The target is a DUF86 domain-containing protein from Thermoprotei, possibly a single domain of it. The site is mostly helical and rich in charged side chains, with a patch of tyrosine and leucine to one side.

Target sequence: MIINSLIESLGEYTKRLEELTLDDWRALYAGVYLLQIQAQALIDIVVKGCSELGLKVEGYVEAGKKLMDVGIISKEEFEFYRRVVGFRNIAVHAYASIDLEIVRRIITEREFERVYYLALKIVNELKKRGIDP

Starting antibody Fv: VH: EVQLQESGPSLVKPSQTLSLTCSVTGDSVASHSWSWIRKFPGNKLEYMGYISYDGSATYHPSLKSRISITRDTSKNQHYLQLSSVTTEDTATYYCANYNLYYWGEGTLVTVSA VL: DIVLTQSPATLSVTPGDSVSLSCRASQSIGYYLHWYQQKSHESPRLLIKYAFKSASGIPSRFSGSGSGTDFTLSINSVETEDFGMYFCQQDEKSLRTFGGGTKLEIK

Predicted complex (target, then binder):
Amino acid sequence: MIINSLIESLGEYTKRLEELTLDDWRALYAGVYLLQIQAQALIDIVVKGCSELGLKVEGYVEAGKKLMDVGIISKEEFEFYRRVVGFRNIAVHAYASIDLEIVRRIITEREFERVYYLALKIVNELKKRGIDP
Amino acid sequence: EVQLQESGPSLVKPSQTLSLTCSVTGDSVASHSWSWIRKFPGNKLEYMGYISYDGSATYHPSLKSRISITRDTSKNQHYLQLSSVTTEDTATYYCANYNLYYWGEGTLVTVSA
Amino acid sequence: DIVLTQSPATLSVTPGDSVSLSCRASQSIGYYLHWYQQKSHESPRLLIKYAFKSASGIPSRFSGSGSGTDFTLSINSVETEDFGMYFCQQDEKSLRTFGGGTKLEIK
């Protein structure tokens, strides 16, 4: 229910990022916002996934580690998730420190796509374990 | 738009070092990660490794003792060196961006006495 | 290393036929499977990313499916320009691997 709503929203944010052309400063800041809410949607899926599995969650990074510990995500996927959490924290709490060249790289190298497909993998793994998203 | 172009010798003798250059236009080498791939006769593709945006490189374990991937950000280029080549290193060599969305044209390198 | 096994090694078809190409991974790779086309004397071209998402500018006759260990590339109504090599590639790990390829050739 909530996880399905989050994956649908994450899919929409990913589509908007795919359509984005970085031709002026407005597009770049739209990219920042889209990356921020995409990151938050993935984090919310991870945290909710932990809750549905009965795993105690005390932080965003710990939630990802617990999914790795139970075999839902790989070590490389967890390291990617940690970077997503790191970006989200800067975007939310220290936006003046955002490195716009990193934002430009994430968009031009299509790194944001992996956020969505990681989320899809997590949802599928939860379904395999009897969790109704 | 990112464009990549491989350059270097087309013929290398056994035991020598193969050295290739990838020239990048349309973006900065320093801001991205870059890959090297080769295709052997018989259409077998091998991912050789990549150089990360922070300058560190990661290599396929089978090549680790012989391979070096480096960059020169002032020239907007990155490089492949493969030492102690044999005829089994004859292949078409490609540079690409990290996620393999953009590939260079490739350059055939023949290792022959 | 994650081994990708493609089958068949060769498909001989007439233009207009519909075909399916298989890629099987030695372990689960989620959706991290991509398909490339390589024509003679050209560089690989990305066709399908993440198992099922068409790359920009790819004709709709190309589609992908699967997840985990079993993946399929489908070509509906093969055109003469489609003949060449097809490779699957995984990036679940940063050290990527490729399948051995399927050659699509004219009958």

Heavy-chain residues carry the prefix H:, light-chain residues L:, and target residues none; numbering is sequential along each chain. All structures and outcomes here are computed predictions, untested by experiment. Each round edits the reference, the best design so far, and is compared with it.

Round 1 makes the edit L:F52W in CDR-L2, where the phenylalanine rests against Y117. Predicted binding is sharply reduced, and the starting design remains the reference. The model cannot place the variant with confidence. The larger indole may not fit here, but without a reliable structure that is a guess.

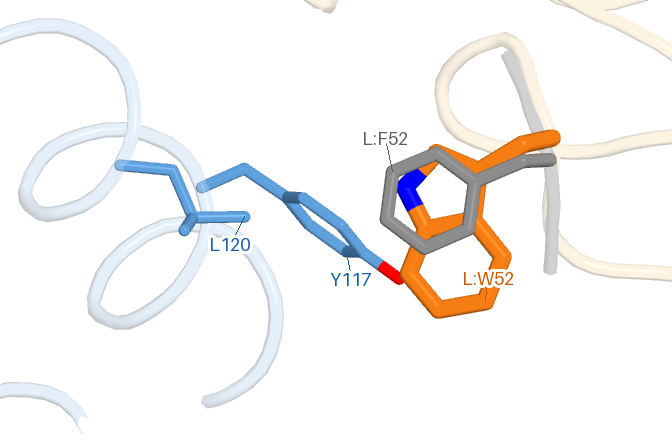
L:F52W near Y117 and L120, with the old side chain gray, the new one orange and target residues blue. Each close-up shows one of several predicted models, with close polar atoms joined by dashes; only those that persist from model to model count as bonds in the text.

Round 2 tries H:S33N in CDR-H1, whose serine forms a backbone hydrogen bond to E109. Predicted binding is essentially unchanged, and the serine stays. Asparagine makes the same bond and adds nothing, which makes sense for a contact that uses the main chain.

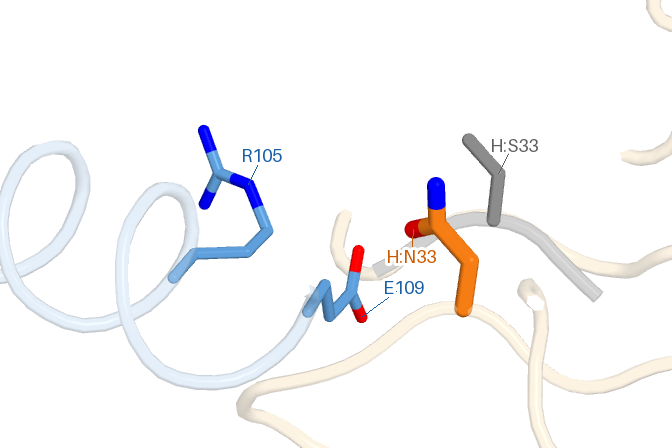
H:S33N with R105 and E109.

Round 3 combines H:S33D, at that same E109-bonded serine, with H:Y98K, at a CDR-H3 tyrosine that has no consistent target contact. Predicted affinity rises substantially, and both edits enter the reference. H:D33 keeps the backbone bond and forms a salt bridge with R105, while H:K98 pairs with E111 despite lying near the like-charged R105. Nearby, H:S31 gains a hydrogen bond to T108, H:N97 gains one to E109, and H:Y53 reaches I102. Complementary charges probably help, though the credit cannot be divided between the edits.

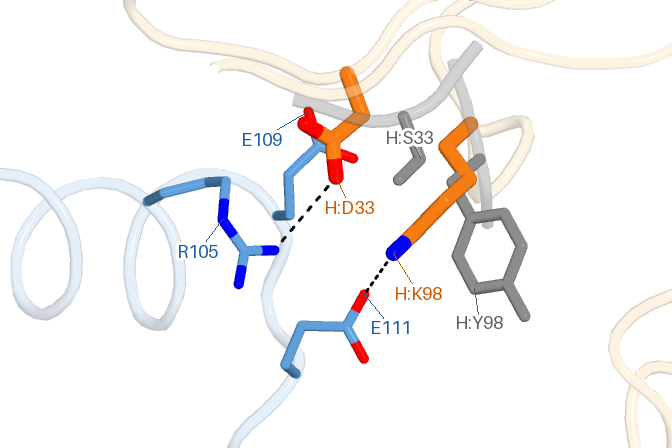
H:S33D and H:Y98K with R105, E109 and E111.

Round 4 pairs L:K49Y with L:D91G. The framework lysine sits near R110 and forms a salt bridge with E113; the CDR-L3 aspartate holds R114 through a salt bridge and a backbone hydrogen bond. The modelled interface deteriorates badly, and neither edit is kept. Tyrosine still hydrogen-bonds to E113 and glycine retains the backbone bond, but both salt bridges vanish, as does that of H:K98. New contacts elsewhere, including L:K53 with E18, apparently cannot replace the lost charge pairing.

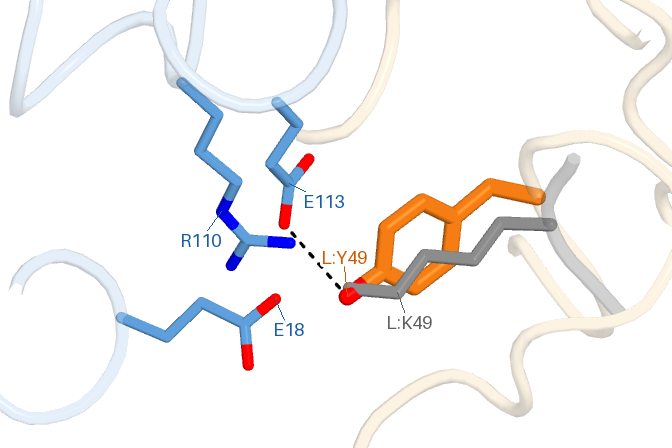
L:K49Y with E18, R110 and E113.

Round 5 tests H:N99T together with L:D91G. The CDR-H3 asparagine hydrogen-bonds to E111 and the backbone of E109, and the aspartate grips R114. Predicted affinity falls steeply, so the reference stands. Threonine bonds to E109 but misses E111, and glycine only grazes R114. Both rounds with L:D91G fare poorly, suggesting that the aspartate matters, although neither tests it alone.

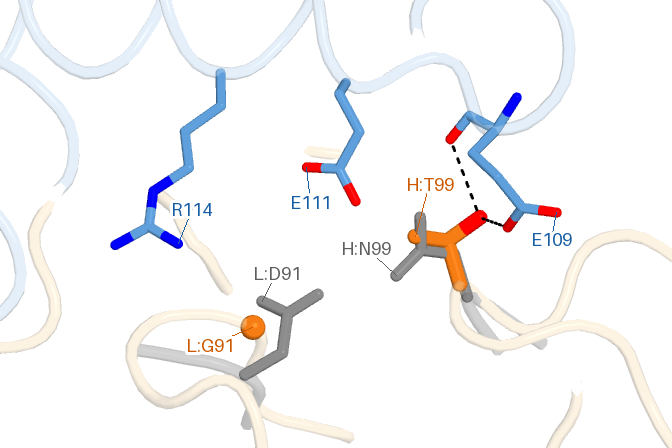
H:N99T and L:D91G with E109, E111 and R114.

Round 6 introduces L:Y31D and L:K93H. The CDR-L1 tyrosine lies across Y117, L120 and K121 and hydrogen-bonds to N124, while the CDR-L3 lysine leans on E76. The pair is predicted to diminish binding greatly and is dropped. Histidine still meets E76, but aspartate makes no lasting contact. The likelier cause is the missing ring, since a short, charged side chain is poorly suited to covering a largely nonpolar patch.

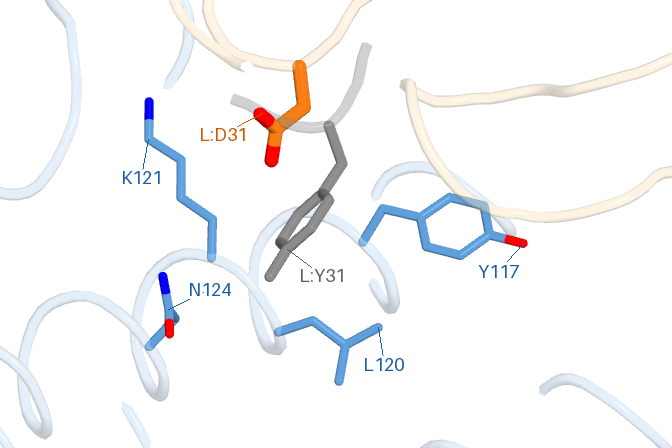
L:Y31D with Y117, L120, K121 and N124.

In round 7 the edits are H:D33S and L:K53G. The aspartate contacts R105 and E109, whereas the CDR-L2 lysine merely brushes Y117. Predicted binding is much reduced, and the reference holds. Serine bonds to E109 but gives up the R105 salt bridge; H:H32 and H:N97 lose their bonds to E109, and H:Y53 leaves I102. Glycine still skims Y117. The changes point toward H:D33 supporting its neighbors, though glycine could also loosen CDR-L2.

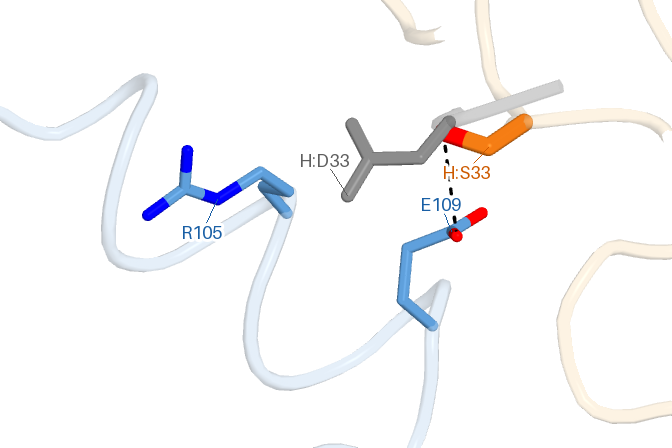
H:D33S with R105 and E109.

Round 8 combines H:N99G, at the asparagine bonded to E109 and E111, with L:Y31L, at the tyrosine spanning Y117, L120, K121 and N124. Predicted affinity decreases, and both are discarded. Glycine makes only a backbone bond to E109, and leucine touches only Y117. Either loss could be responsible, but hydrophobicity alone does not reproduce the tyrosine's reach or its hydrogen bond.

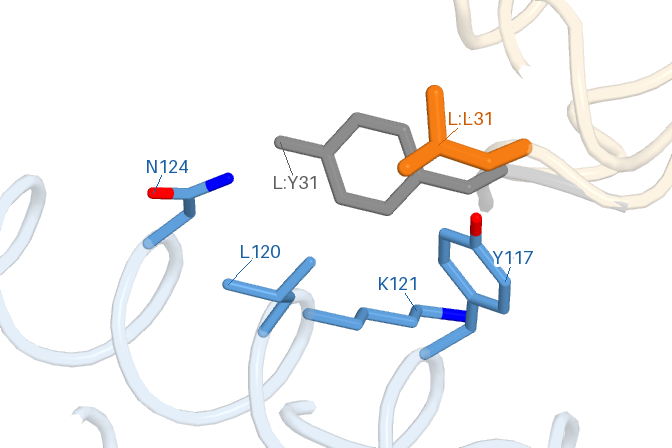
L:Y31L with Y117, L120, K121 and N124.

Round 9 makes the edit H:Y53K in CDR-H2, where the ring lies against I102 and R105. The modelled interface deteriorates, so tyrosine is retained. Lysine still touches R105 but loses I102. It also places a positive charge beside the arginine, and that repulsion is a plausible reason.

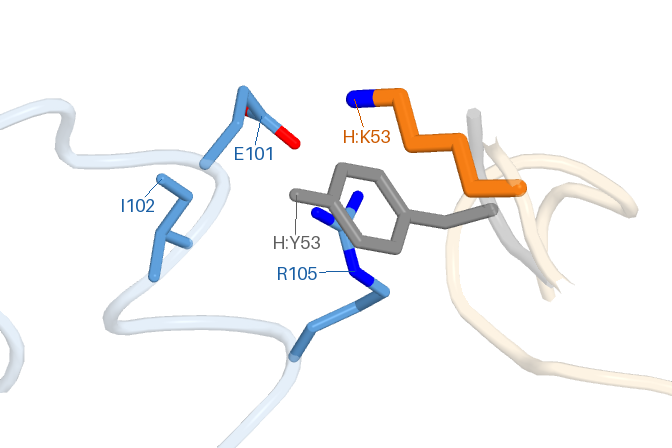
H:Y53K with E101, I102 and R105.

Round 10 tries H:Y53P and L:Y50L. The first tyrosine covers I102 and R105; the second, in CDR-L2, nestles against E113, R114 and Y117. Predicted affinity drops sharply, and the reference is unchanged. No dependable binding arrangement emerges, so contacts cannot explain the result. Proline may distort its loop, and leucine lacks a flat aromatic face.

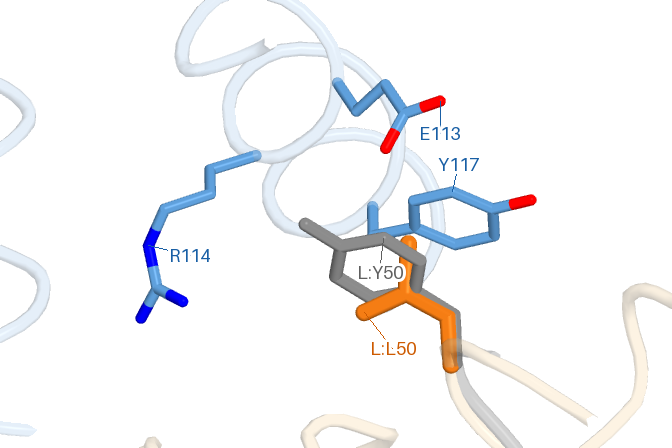
L:Y50L, superimposed on the reference pose, with E113, R114 and Y117.

Round 11 pairs H:S31R with L:K93Q. The CDR-H1 serine makes a backbone hydrogen bond to T108, and the lysine rests on E76. Predicted binding is improved, and this variant becomes the reference. Arginine preserves the T108 bond and lies along R104, glutamine stays against E76, and H:H32 loses its touch on T108. Arginines can stack despite their like charges, so the added surface may help, but the contacts do not settle which edit is responsible.

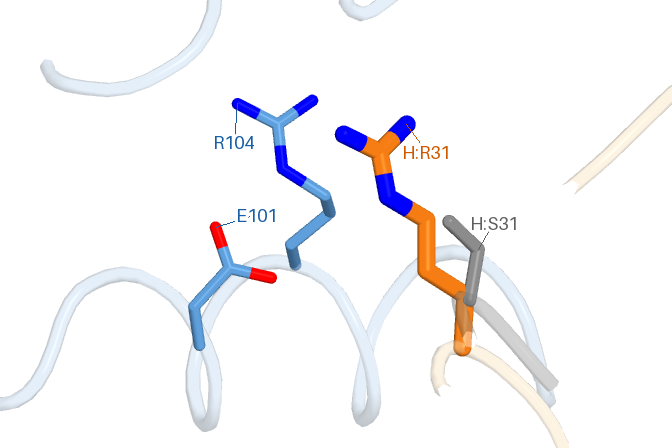
H:S31R with E101 and R104.

Round 12 tests H:D33V with H:Y101A. In this reference the aspartate keeps its backbone bond to E109 and sits near the negative charges of E109 and E111, without an R105 salt bridge. The CDR-H3 tyrosine touches E109 and R110 and hydrogen-bonds to the backbone of T108 and E109. Predicted binding is severely reduced, and neither edit survives. The model finds no trustworthy placement. Removing a large ring and putting a branched, nonpolar residue among charges could each contribute.

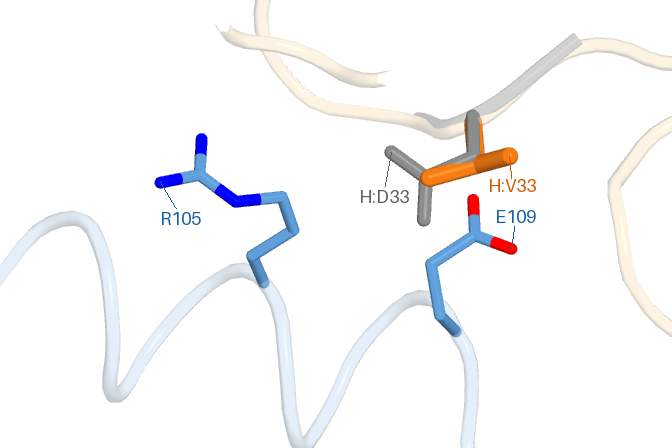
H:D33V, overlaid on the reference pose, with R105 and E109.

Round 13 makes the single edit L:Y50T, at the tyrosine against E113, R114 and Y117. Predicted affinity decreases dramatically, and tyrosine stays. The variant's position on the target is uncertain, but this time the loss belongs to one edit. Threonine is probably too small to cover the surface that the ring spans.

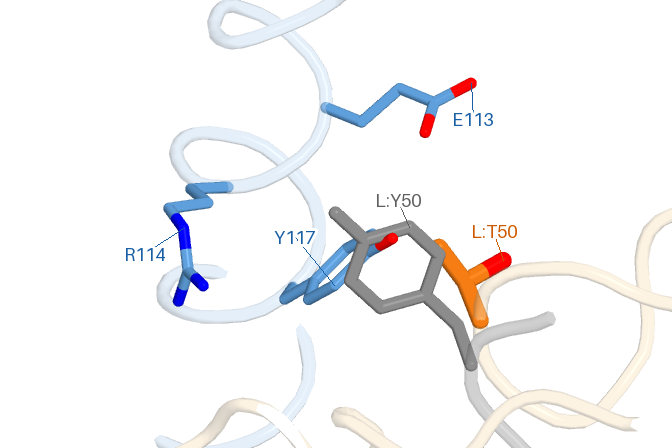
L:Y50T with E113, R114 and Y117.

Round 14 tries H:D33G, at the aspartate whose backbone bonds to E109. The edit is predicted to diminish binding and is set aside. Glycine keeps that bond, and H:Y53 gains one to R105, but H:R31 lets go of T108, H:N97 of E109 and H:K98 of E111. Since this reference has no R105 salt bridge to lose, the aspartate may serve partly to hold the surrounding loops in place.

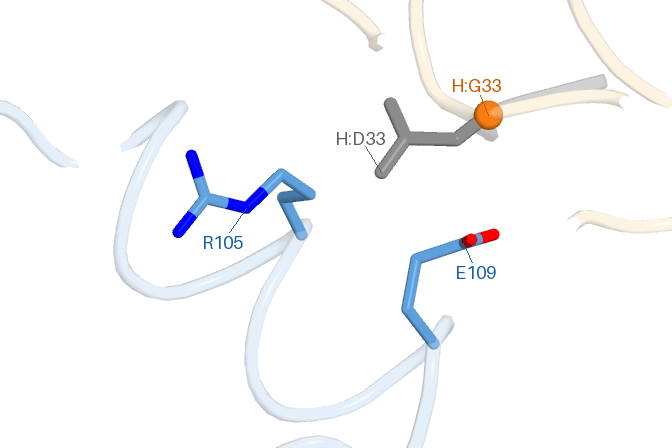
H:D33G with R105 and E109.

Round 15 combines H:N97D and L:Y50F. The CDR-H3 asparagine hydrogen-bonds to E109, and the tyrosine contacts E113, R114 and Y117. Predicted affinity falls, leaving the reference in place. Aspartate loses steady contact, plausibly because it cannot donate the bond and repels the glutamate, and H:N99 loses its bond to E111. Phenylalanine keeps E113 and Y117 but not R114. The hydroxyl may therefore matter, though the two effects cannot be separated.

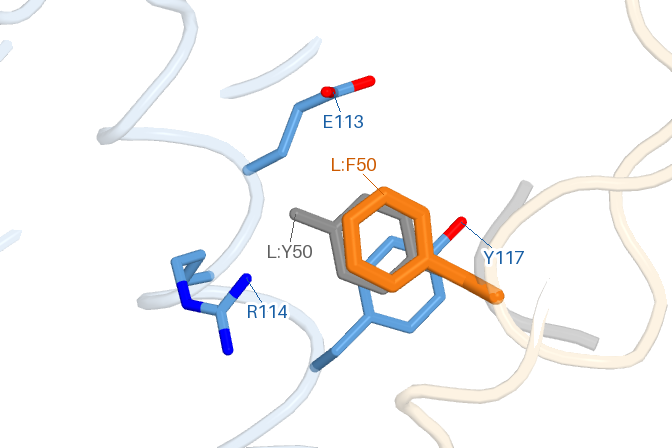
L:Y50F with E113, R114 and Y117.

Round 16 introduces H:Y53A and L:Y32W. The heavy-chain tyrosine now touches only R105, while the CDR-L1 tyrosine lies against E77 and R114. Predicted binding is about the same, and the edits are not adopted. Alanine still meets R105. Tryptophan keeps the old contacts, hydrogen-bonds to E77 and extends to Y117 and L118, while L:Y31 loses Y117. A gain may be cancelling a loss, or both positions may simply tolerate these edits.

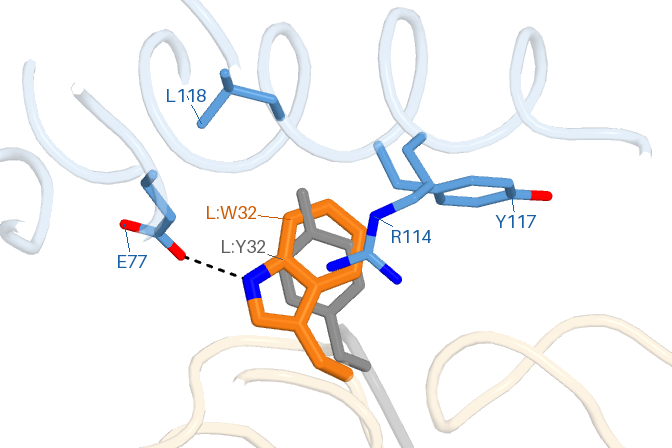
L:Y32W with E77, R114, Y117 and L118.

Round 17 makes the edit L:E92L in CDR-L3, where the glutamate hydrogen-bonds to S74 but sits close to the like-charged E77. Predicted affinity increases, and the variant becomes the reference. Leucine settles against E76 and E77, and L:Q93 gains a hydrogen bond to E76. Relieving the repulsion and adding close contact seem to be worth more than the lost bond to S74.

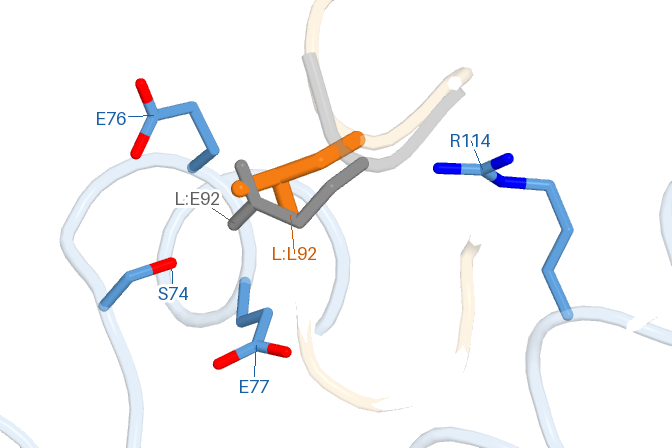
L:E92L with S74, E76, E77 and R114.

This last reference is the best design overall. It carries H:S31R, H:S33D, H:Y98K, L:E92L and L:K93Q. Its predicted binding is greatly improved over the start, and its interface is modelled with confidence, with the salt bridge between H:D33 and R105 present again.

Final sequence: VH: EVQLQESGPSLVKPSQTLSLTCSVTGDSVARHDWSWIRKFPGNKLEYMGYISYDGSATYHPSLKSRISITRDTSKNQHYLQLSSVTTEDTATYYCANKNLYYWGEGTLVTVSA VL: DIVLTQSPATLSVTPGDSVSLSCRASQSIGYYLHWYQQKSHESPRLLIKYAFKSASGIPSRFSGSGSGTDFTLSINSVETEDFGMYFCQQDLQSLRTFGGGTKLEIK

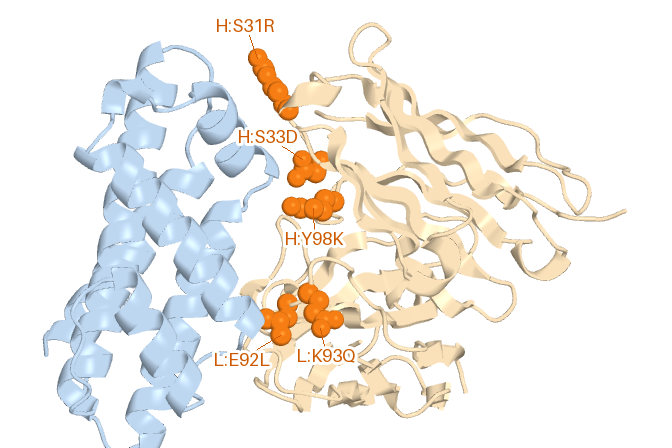
The final complex, with the target pale blue, the binder pale orange and side chains that differ from the start as orange spheres.

Against this target, the predictions favor matched charges and hydrogen bonds along the stretch from R105 to R114. That means aspartate at H:33 near R105, lysine at H:98 for E111, and asparagines at H:97 and H:99 for E109 and E111. On the light chain, it means lysine at L:49 for E113 and aspartate at L:91 for R114. Much of this evidence comes from paired edits, so individual contributions are less certain.

The predictions also favor aromatic cover around Y117 and L120, with tyrosine at L:50, phenylalanine at L:52 and probably tyrosine at L:31, along with the ring of H:Y101 beside R110. Near the acidic E76 and E77 they prefer leucine to glutamate at L:92, while arginine at H:31 and glutamine at L:93 are favored as a pair. The edits to avoid are those that shrink L:Y50 or L:Y31, enlarge L:F52, strip the side chain from H:D33, remove the light chain's salt bridges, or place lysine at H:53 beside R105.